Researcher: Which surface of the target does this nanobody cover? The target is a helix-turn-helix domain-containing protein from Corynebacterium, or possibly one domain of it.

Target: MTDLLTEEELAQELRRSRRTVQRWRLQGKELPCHMKVGNSIFYRRDDVDTWFDEQVKKFREIKYAD

Starting nanobody: QVQLVESGGGLVQPGRSLRLSCAASGYDASFHIMAWYRQAPGKQRELVASILLDILTRYADSVKGRFTISRDNGKNTVYLQMNSLKPEDTAVYYCNVPEKDYWGQGTQVTVSS

A model of the two together, with the target as the first chain:
């Protein structure tokens, strides 16, 4: 079956509260792509993993000398 | 309006500790990569420490084992704990959001006997 995460499950992986992740989404932060089914928010595992890999790449690209 | 305000700097003797704070307003510091830079007189600004969420940290070789970056997401604040300070750590320390090129005003740290 497809691997979907609730917003609470995503928050746990990011070591943040659900309220914080909700706030980020409403503020338009560049979170993983989400799906809205009625009043519920879901995230696909693949989108979360891709998003996290992108964040790690940005982090590693910060240079220690300019 | 985005503001980053550093505090906690001062004059201390070698071997002592300081904790710098970077309070963010108008910007959610808990979401993005946050960094501390420093600039000593006559030198280029250099990256000291960076943090991704609460998951990954990196440090300049010159401060590894002595400095720790952390954050308090409830206070929208990023910290730099600086232990075993050396005269070579004397600089203005800046908080920065690398992805957006946001900078604070800086806080002076002077380590002198």
């Amino acid at each position: 079956m497809t691997d979907l995460l609730t917003e609470e499950e995503l928050a746990q992986e990011l070591r943040r509260s659900r309220r914080t992740v909700q706030r980020w989404r409403l503020q338009g932060k560049e979170l993983p792509c989400h799906m809205k089914v009625g009043n519920s928010i879901f995230y696909r595992r693949d989108d979360v993993d891709t998003w996290f890999d992108e964040q790690v790449k940005k982090f590693r690209e910060i240079k220690y000398a300019d | 309006q985005v503001q980053l305000v550093e505090s906690g700097g001062g004059l201390v003797q070698p071997g002592r500790s300081l904790r710098l704070s970077c309070a963010a307003s108008g910007y959610d510091a808990s979401f993005h990569i946050m960094a501390w830079y420093r600039q000593a007189p006559g030198k280029q600004r250099e990256l000291v420490a960076s943090i991704l969420l609460d998951i990954l940290t990196r440090y300049a070789d010159s401060v590894k084992g002595r400095f720790t970056i952390s954050r308090d997401n409830g206070k929208n604040t990023v910290y730099l704990q600086m232990n075993s300070l050396k005269p070579e750590d004397t600089a203005v320390y800046y908080c920065n959001v690398p992805e957006k090129d946001y900078w604070g005003q800086g806080t002076q740290v002077t380590v002198s006997s």

Modeller: It covers a basic, partly aromatic face. With each chain numbered sequentially, without antibody numbering, CDR1 lies against the target's R23, W24 and the loop from K29 to L31. CDR2 spans target R15, R16 and the helix from F52 to R60, while CDR3 and the framework reach K58, I62 and Y64. All structures and binding changes here are computed predictions, not measurements.

Researcher: Each step makes swaps in the best nanobody so far, the parent. What comes of I to L at position 55 and K to D at position 100?

Modeller: Computed binding goes up, making this the parent. In CDR2, L55 keeps the contact with target F52 and adds R15. Position 100 in CDR3 has no steady contact either way, though an acid may suit this basic target better than lysine. Neither swap can be credited alone.

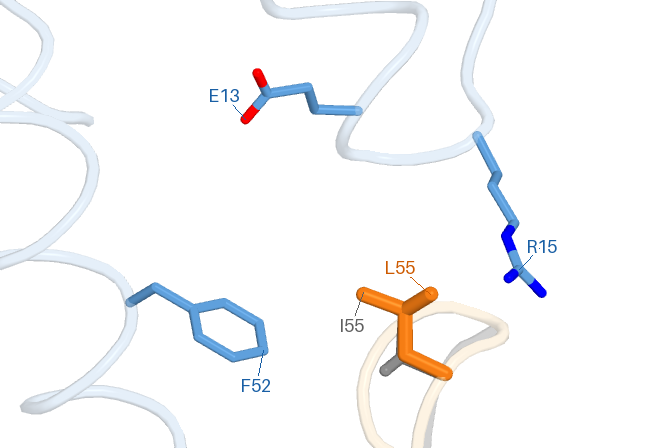
I to L at position 55 with target E13, R15 and F52, showing the old side chain in gray, the new in orange and the target in blue. The close-ups each come from a single predicted structure, whose polar contacts are dashed; only those that persist from model to model count as bonds in the text.

Researcher: What about D to A at position 28, L to M at 52 and D to T at 54?

Modeller: Computed binding goes down sharply. A28 in CDR1 loses the salt bridge to target R23 and the hydrogen bond to W24, and T54 in CDR2 loses the salt bridge to R16. Removing both acids probably outweighs the added contact between binder M52 and target F52.

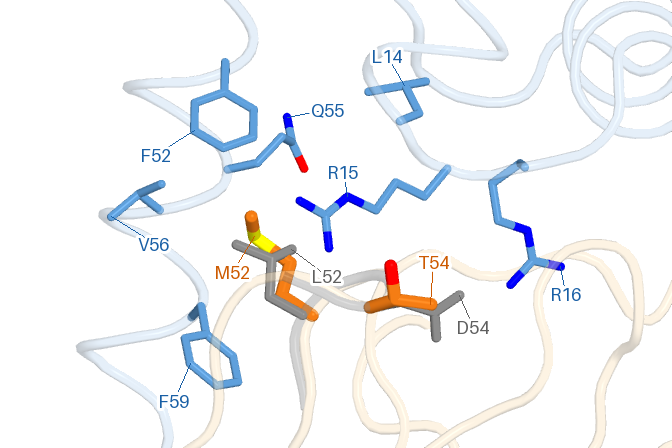
L to M at position 52 and D to T at 54, with target R15, R16, F52 and F59.

Researcher: And D to T at position 28 with L to F at 52?

Modeller: Computed binding goes down. T28 rests against target Q27, but a neutral side chain cannot replace the salt bridge to R23. The phenylalanine gains target W51 and F52 while losing V56. The missing charge pair is a plausible cause.

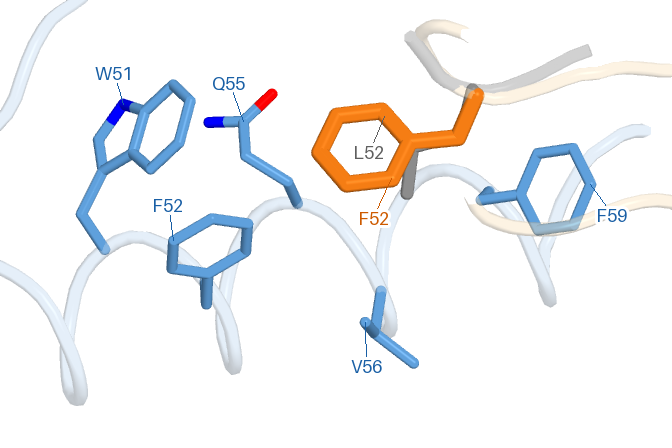
L to F at position 52, with target W51, F52, V56 and F59.

Researcher: Suppose L to F at position 52 comes with L to F at 55 and L to E at 56.

Modeller: Then computed binding goes down. The rings add contacts with target F52 and L14, and binder E56 pairs with R60 but leaves V56. Burying charge beside a hydrophobic patch may be costly, or the rings may crowd it.

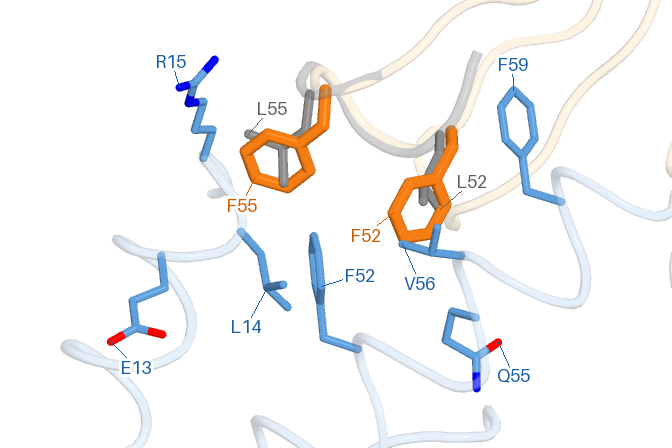
L to F at positions 52 and 55, with target L14, R15, F52 and F59.

Researcher: How do I to T at position 51 and E to S at 99 fare?

Modeller: Computed binding goes down. Position 51 only grazes target F59 in either form. In CDR3, S99 sheds an unfavorable approach to target E30 but also the salt bridge to K58, which may matter more.

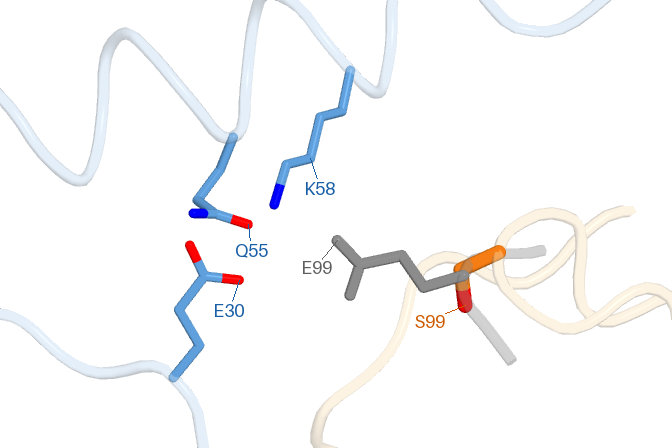
E to S at position 99, with target E30, Q55 and K58.

Researcher: What follows from S to D at position 30, with L to I at 55?

Modeller: Computed binding goes up, and both swaps carry forward. D30 keeps the backbone hydrogen bond to target R16, and the restored I55 still touches R15 and F52. Binder F31 picks up target E30 and L31. An extra acid near the arginines may help, although no new salt bridge appears at this step.

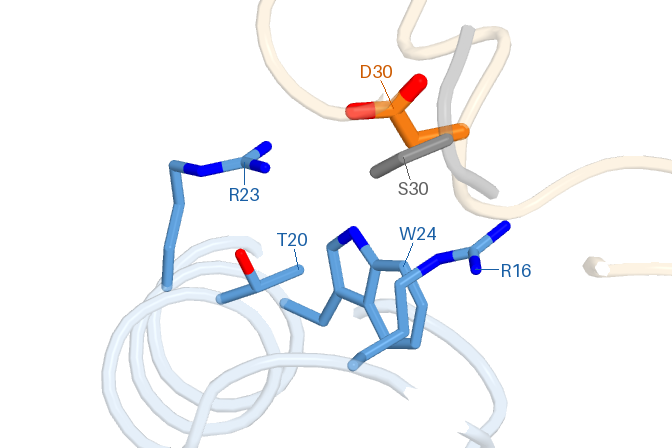
S to D at position 30, with target R16, T20, R23 and W24.

Researcher: Take H to Y at position 32 and L to T at 56.

Modeller: Computed binding goes down. Where histidine only brushes target K29, tyrosine reaches W24, K29, E30, W51 and Q55. But binder D28 and D30 lose hydrogen bonds to target W24 and R16, and the smaller T56 loses V56. Those losses seem to outweigh the ring's gains.

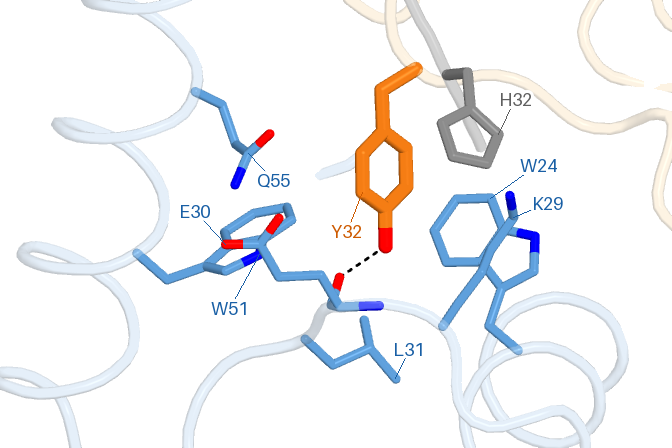
H to Y at position 32, with target W24, K29, E30, W51 and Q55.

Researcher: What if L to T at position 56 accompanies F to Y at 31?

Modeller: Again, computed binding goes down. The parent's F31 nestles among target W24, K29, E30 and L31, whereas this tyrosine hardly reaches K29. T56 also loses target V56, so either swap could be responsible.

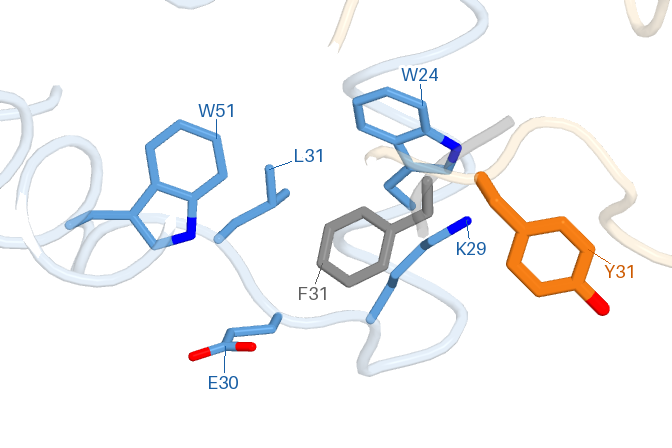
F to Y at position 31, with target W24, K29, E30 and L31.

Researcher: And F to Y at position 31 with R to N at 58?

Modeller: With that pair, computed binding goes down. Y31 again slips away from target W24. The shorter N58 in CDR2 keeps target F59 but loses Y64 and the arginine's hydrogen bonds to the backbone of F59 and R60. Framework backbone bonds to target Y64 and D66 also disappear, suggesting a looser hold on the tail.

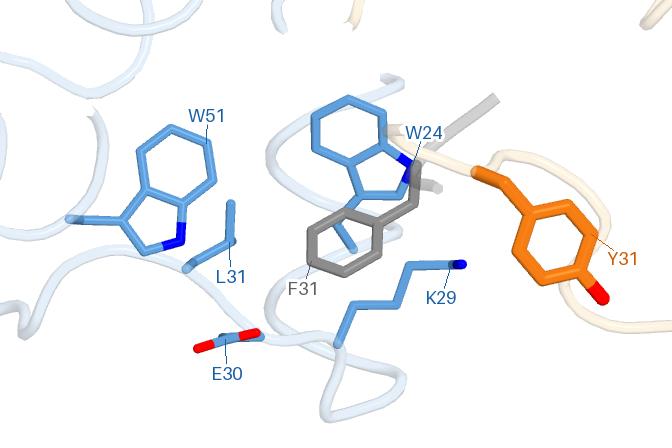
F to Y at position 31, with target W24, K29, L31 and W51.

Researcher: How about F to V at position 31 and L to F at 53?

Modeller: Computed binding goes down. Valine scarcely meets target W24. F53 in CDR2 keeps target L14 and R16 and spreads onto W24, W51, F52 and Q55, yet binder D28, D30 and D54 each lose a hydrogen bond. The bulkier ring may be displacing its neighbors.

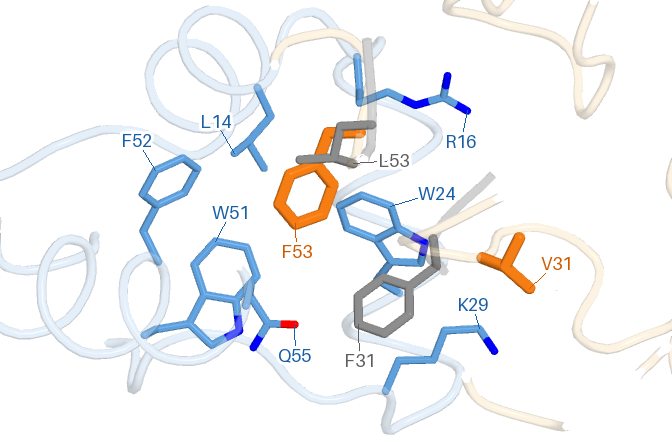
F to V at position 31 and L to F at 53, with target L14, R16, W24 and W51.

Researcher: What happens with Y to I at position 27, F to Y at 31 and H to Y at 32?

Modeller: Computed binding goes up, so all three enter the parent. This time Y31 stays against target W24 and K29 and hydrogen-bonds to the backbone of E30. Position 27 has no steady contact and position 32 only skims K29, before and after. They may shape CDR1 so that Y31 fits, but that is an inference.

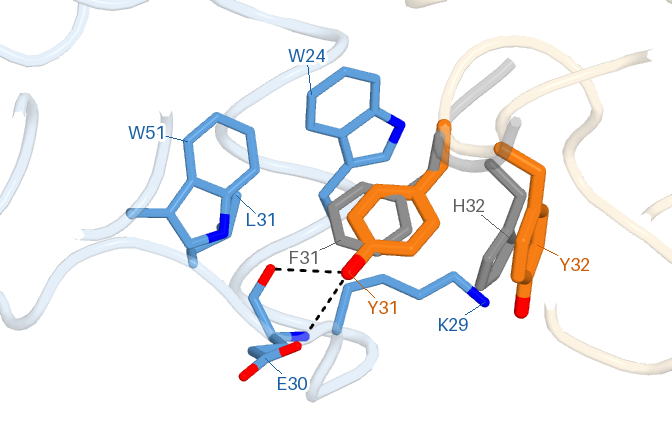
F to Y at position 31 and H to Y at 32, with target W24, K29 and E30.

Researcher: Consider D to E at position 28, I to T at 33 and P to K at 98.

Modeller: Computed binding goes down a long way. E28 keeps the salt bridge to target R23, but T33 in CDR1 loses K58 and binder D30 loses W24. In CDR3, K98 trades proline's contact with target I62 for hydrogen bonds to the target backbone. Lost nonpolar packing and added positive charge could both hurt.

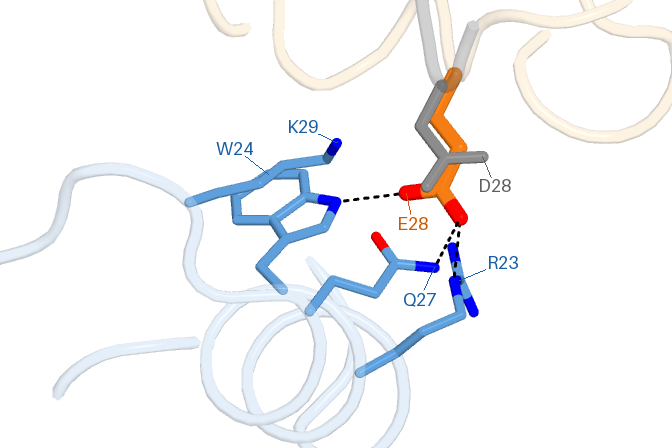
D to E at position 28, with target R23, W24 and Q27.

Researcher: What of I to L at position 33, L to Y at 53 and P to F at 98?

Modeller: Computed binding goes down steeply. In the parent, these positions touch target K58 and F59, L14 and R16, and I62, respectively. The variant has no reliable predicted placement, so its contacts cannot explain the result.

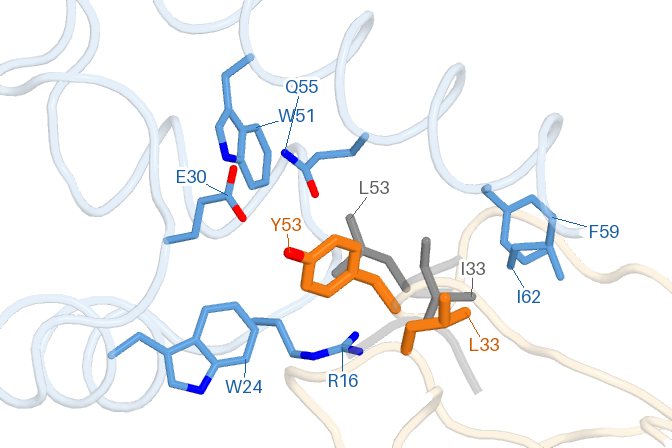
I to L at position 33 and L to Y at 53, with target R16, W24, F59 and I62.

Researcher: And A to D at position 29, Y to L at 31 and L to G at 53?

Modeller: There is a large change: computed binding goes down. Binder D29 gains a salt bridge to target R23, but the new leucine abandons W24, K29 and E30. Glycine has no side chain to cover target L14 and R16. One charge pair apparently cannot make up for both losses.

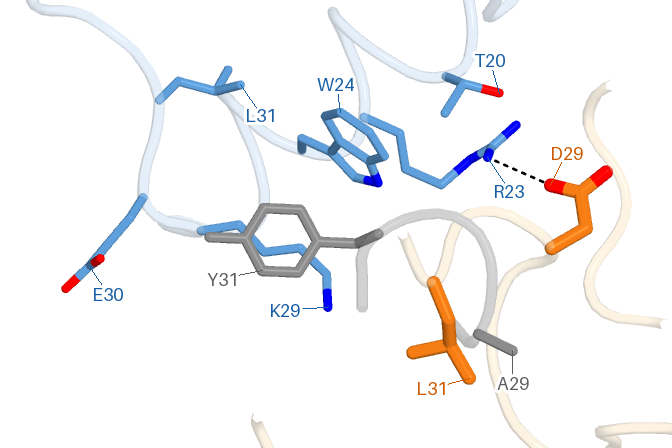
A to D at position 29 and Y to L at 31, with target R23, W24, K29 and E30.

Researcher: Where do L to T at position 56 and D to N at 101 lead?

Modeller: Computed binding goes down. Position 101 in CDR3 has no steady contact in either form. T56 again loses target V56, and binder I55 loses L14 and R15. Leucine's longer nonpolar reach probably matters, though removing an acid could contribute.

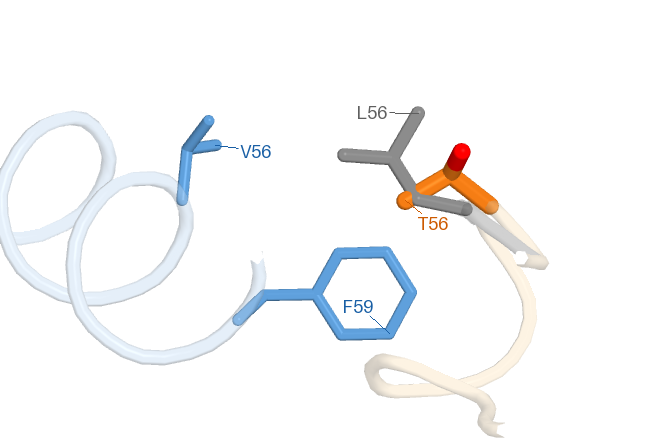
L to T at position 56, with target V56 and F59.

Researcher: What about L to M at position 52 and I to M at 55?

Modeller: Computed binding goes down here too. Both methionines keep their predecessors' partners, while binder L53 loses target L14 and D28 gains a salt bridge to K29. These contacts offer no clear explanation, though flexible methionines may fit less snugly than branched side chains.

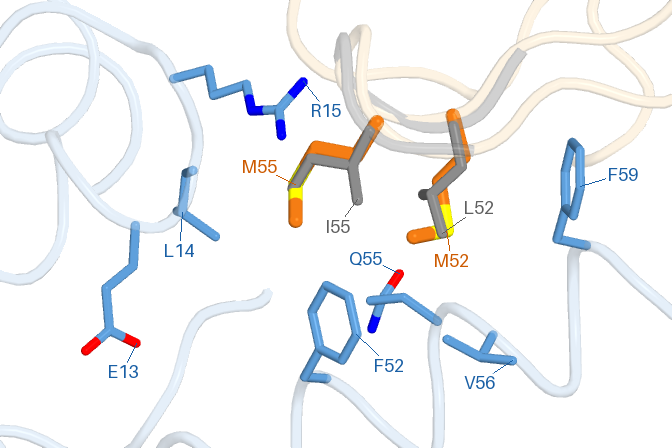
L to M at position 52 and I to M at 55, with target L14, R15, F52 and F59.

Researcher: And Y to P at position 32 with L to M at 53?

Modeller: Computed binding goes down heavily. Proline touches target W24, while M53 keeps L14 but loses R16. Binder D30 shifts its salt bridge from target R23 to R16 and loses its backbone bond to R16. Proline's rigidity may be reshaping CDR1.

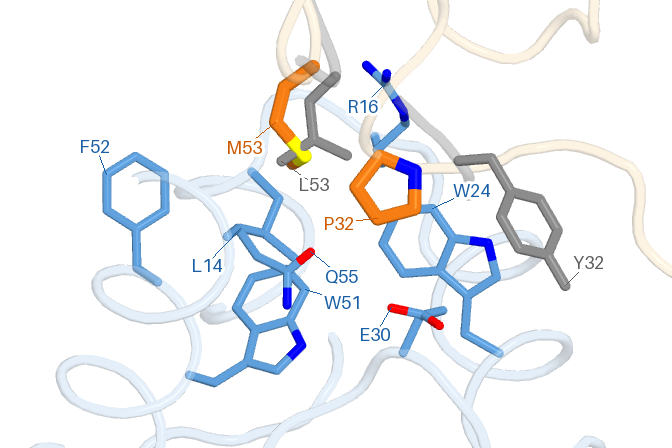
Y to P at position 32 and L to M at 53, with target L14, R16 and W24.

Researcher: Which design comes out best overall?

Modeller: The parent from the swaps at positions 27, 31 and 32, which also carries D30 and D100. Its computed binding is far above the starting design's, and its interface is confidently predicted.

Final nanobody: QVQLVESGGGLVQPGRSLRLSCAASGIDADYYIMAWYRQAPGKQRELVASILLDILTRYADSVKGRFTISRDNGKNTVYLQMNSLKPEDTAVYYCNVPEDDYWGQGTQVTVSS

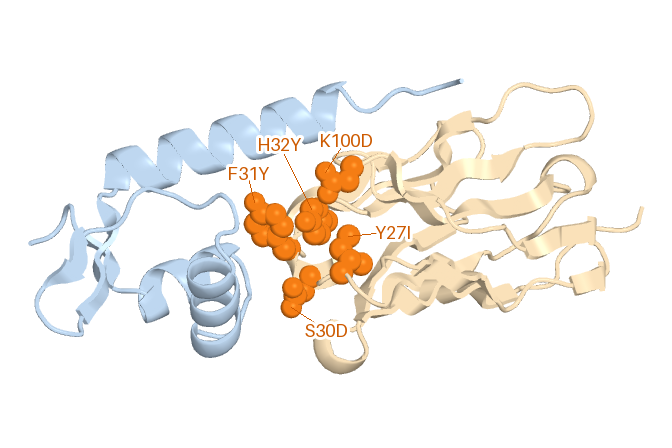
The final complex, with the target pale blue, the binder pale orange and side chains that differ from the start as orange spheres.

Researcher: So what does this target want from a binder?

Modeller: The predictions favor acids facing its basic residues: binder D28 and D30 at target R23, D54 at R16 and E99 at K58. They favor an aromatic ring at binder position 31 against target W24 and K29, with tyrosine succeeding only alongside I27 and Y32.

They also favor branched nonpolar side chains at binder positions 33, 52, 53, 55 and 56, covering target L14, F52, V56 and F59. Binder L47, R58 and P98 hold the target's tail around I62 and Y64.

Since the swaps all come in groups, individual effects remain uncertain. Still, the predictions argue against removing the interface acids, losing the ring at 31, putting proline at 32 or replacing it at 98, and exchanging the CDR2 leucines for bulky, flexible, tiny or polar residues, even when that adds contacts.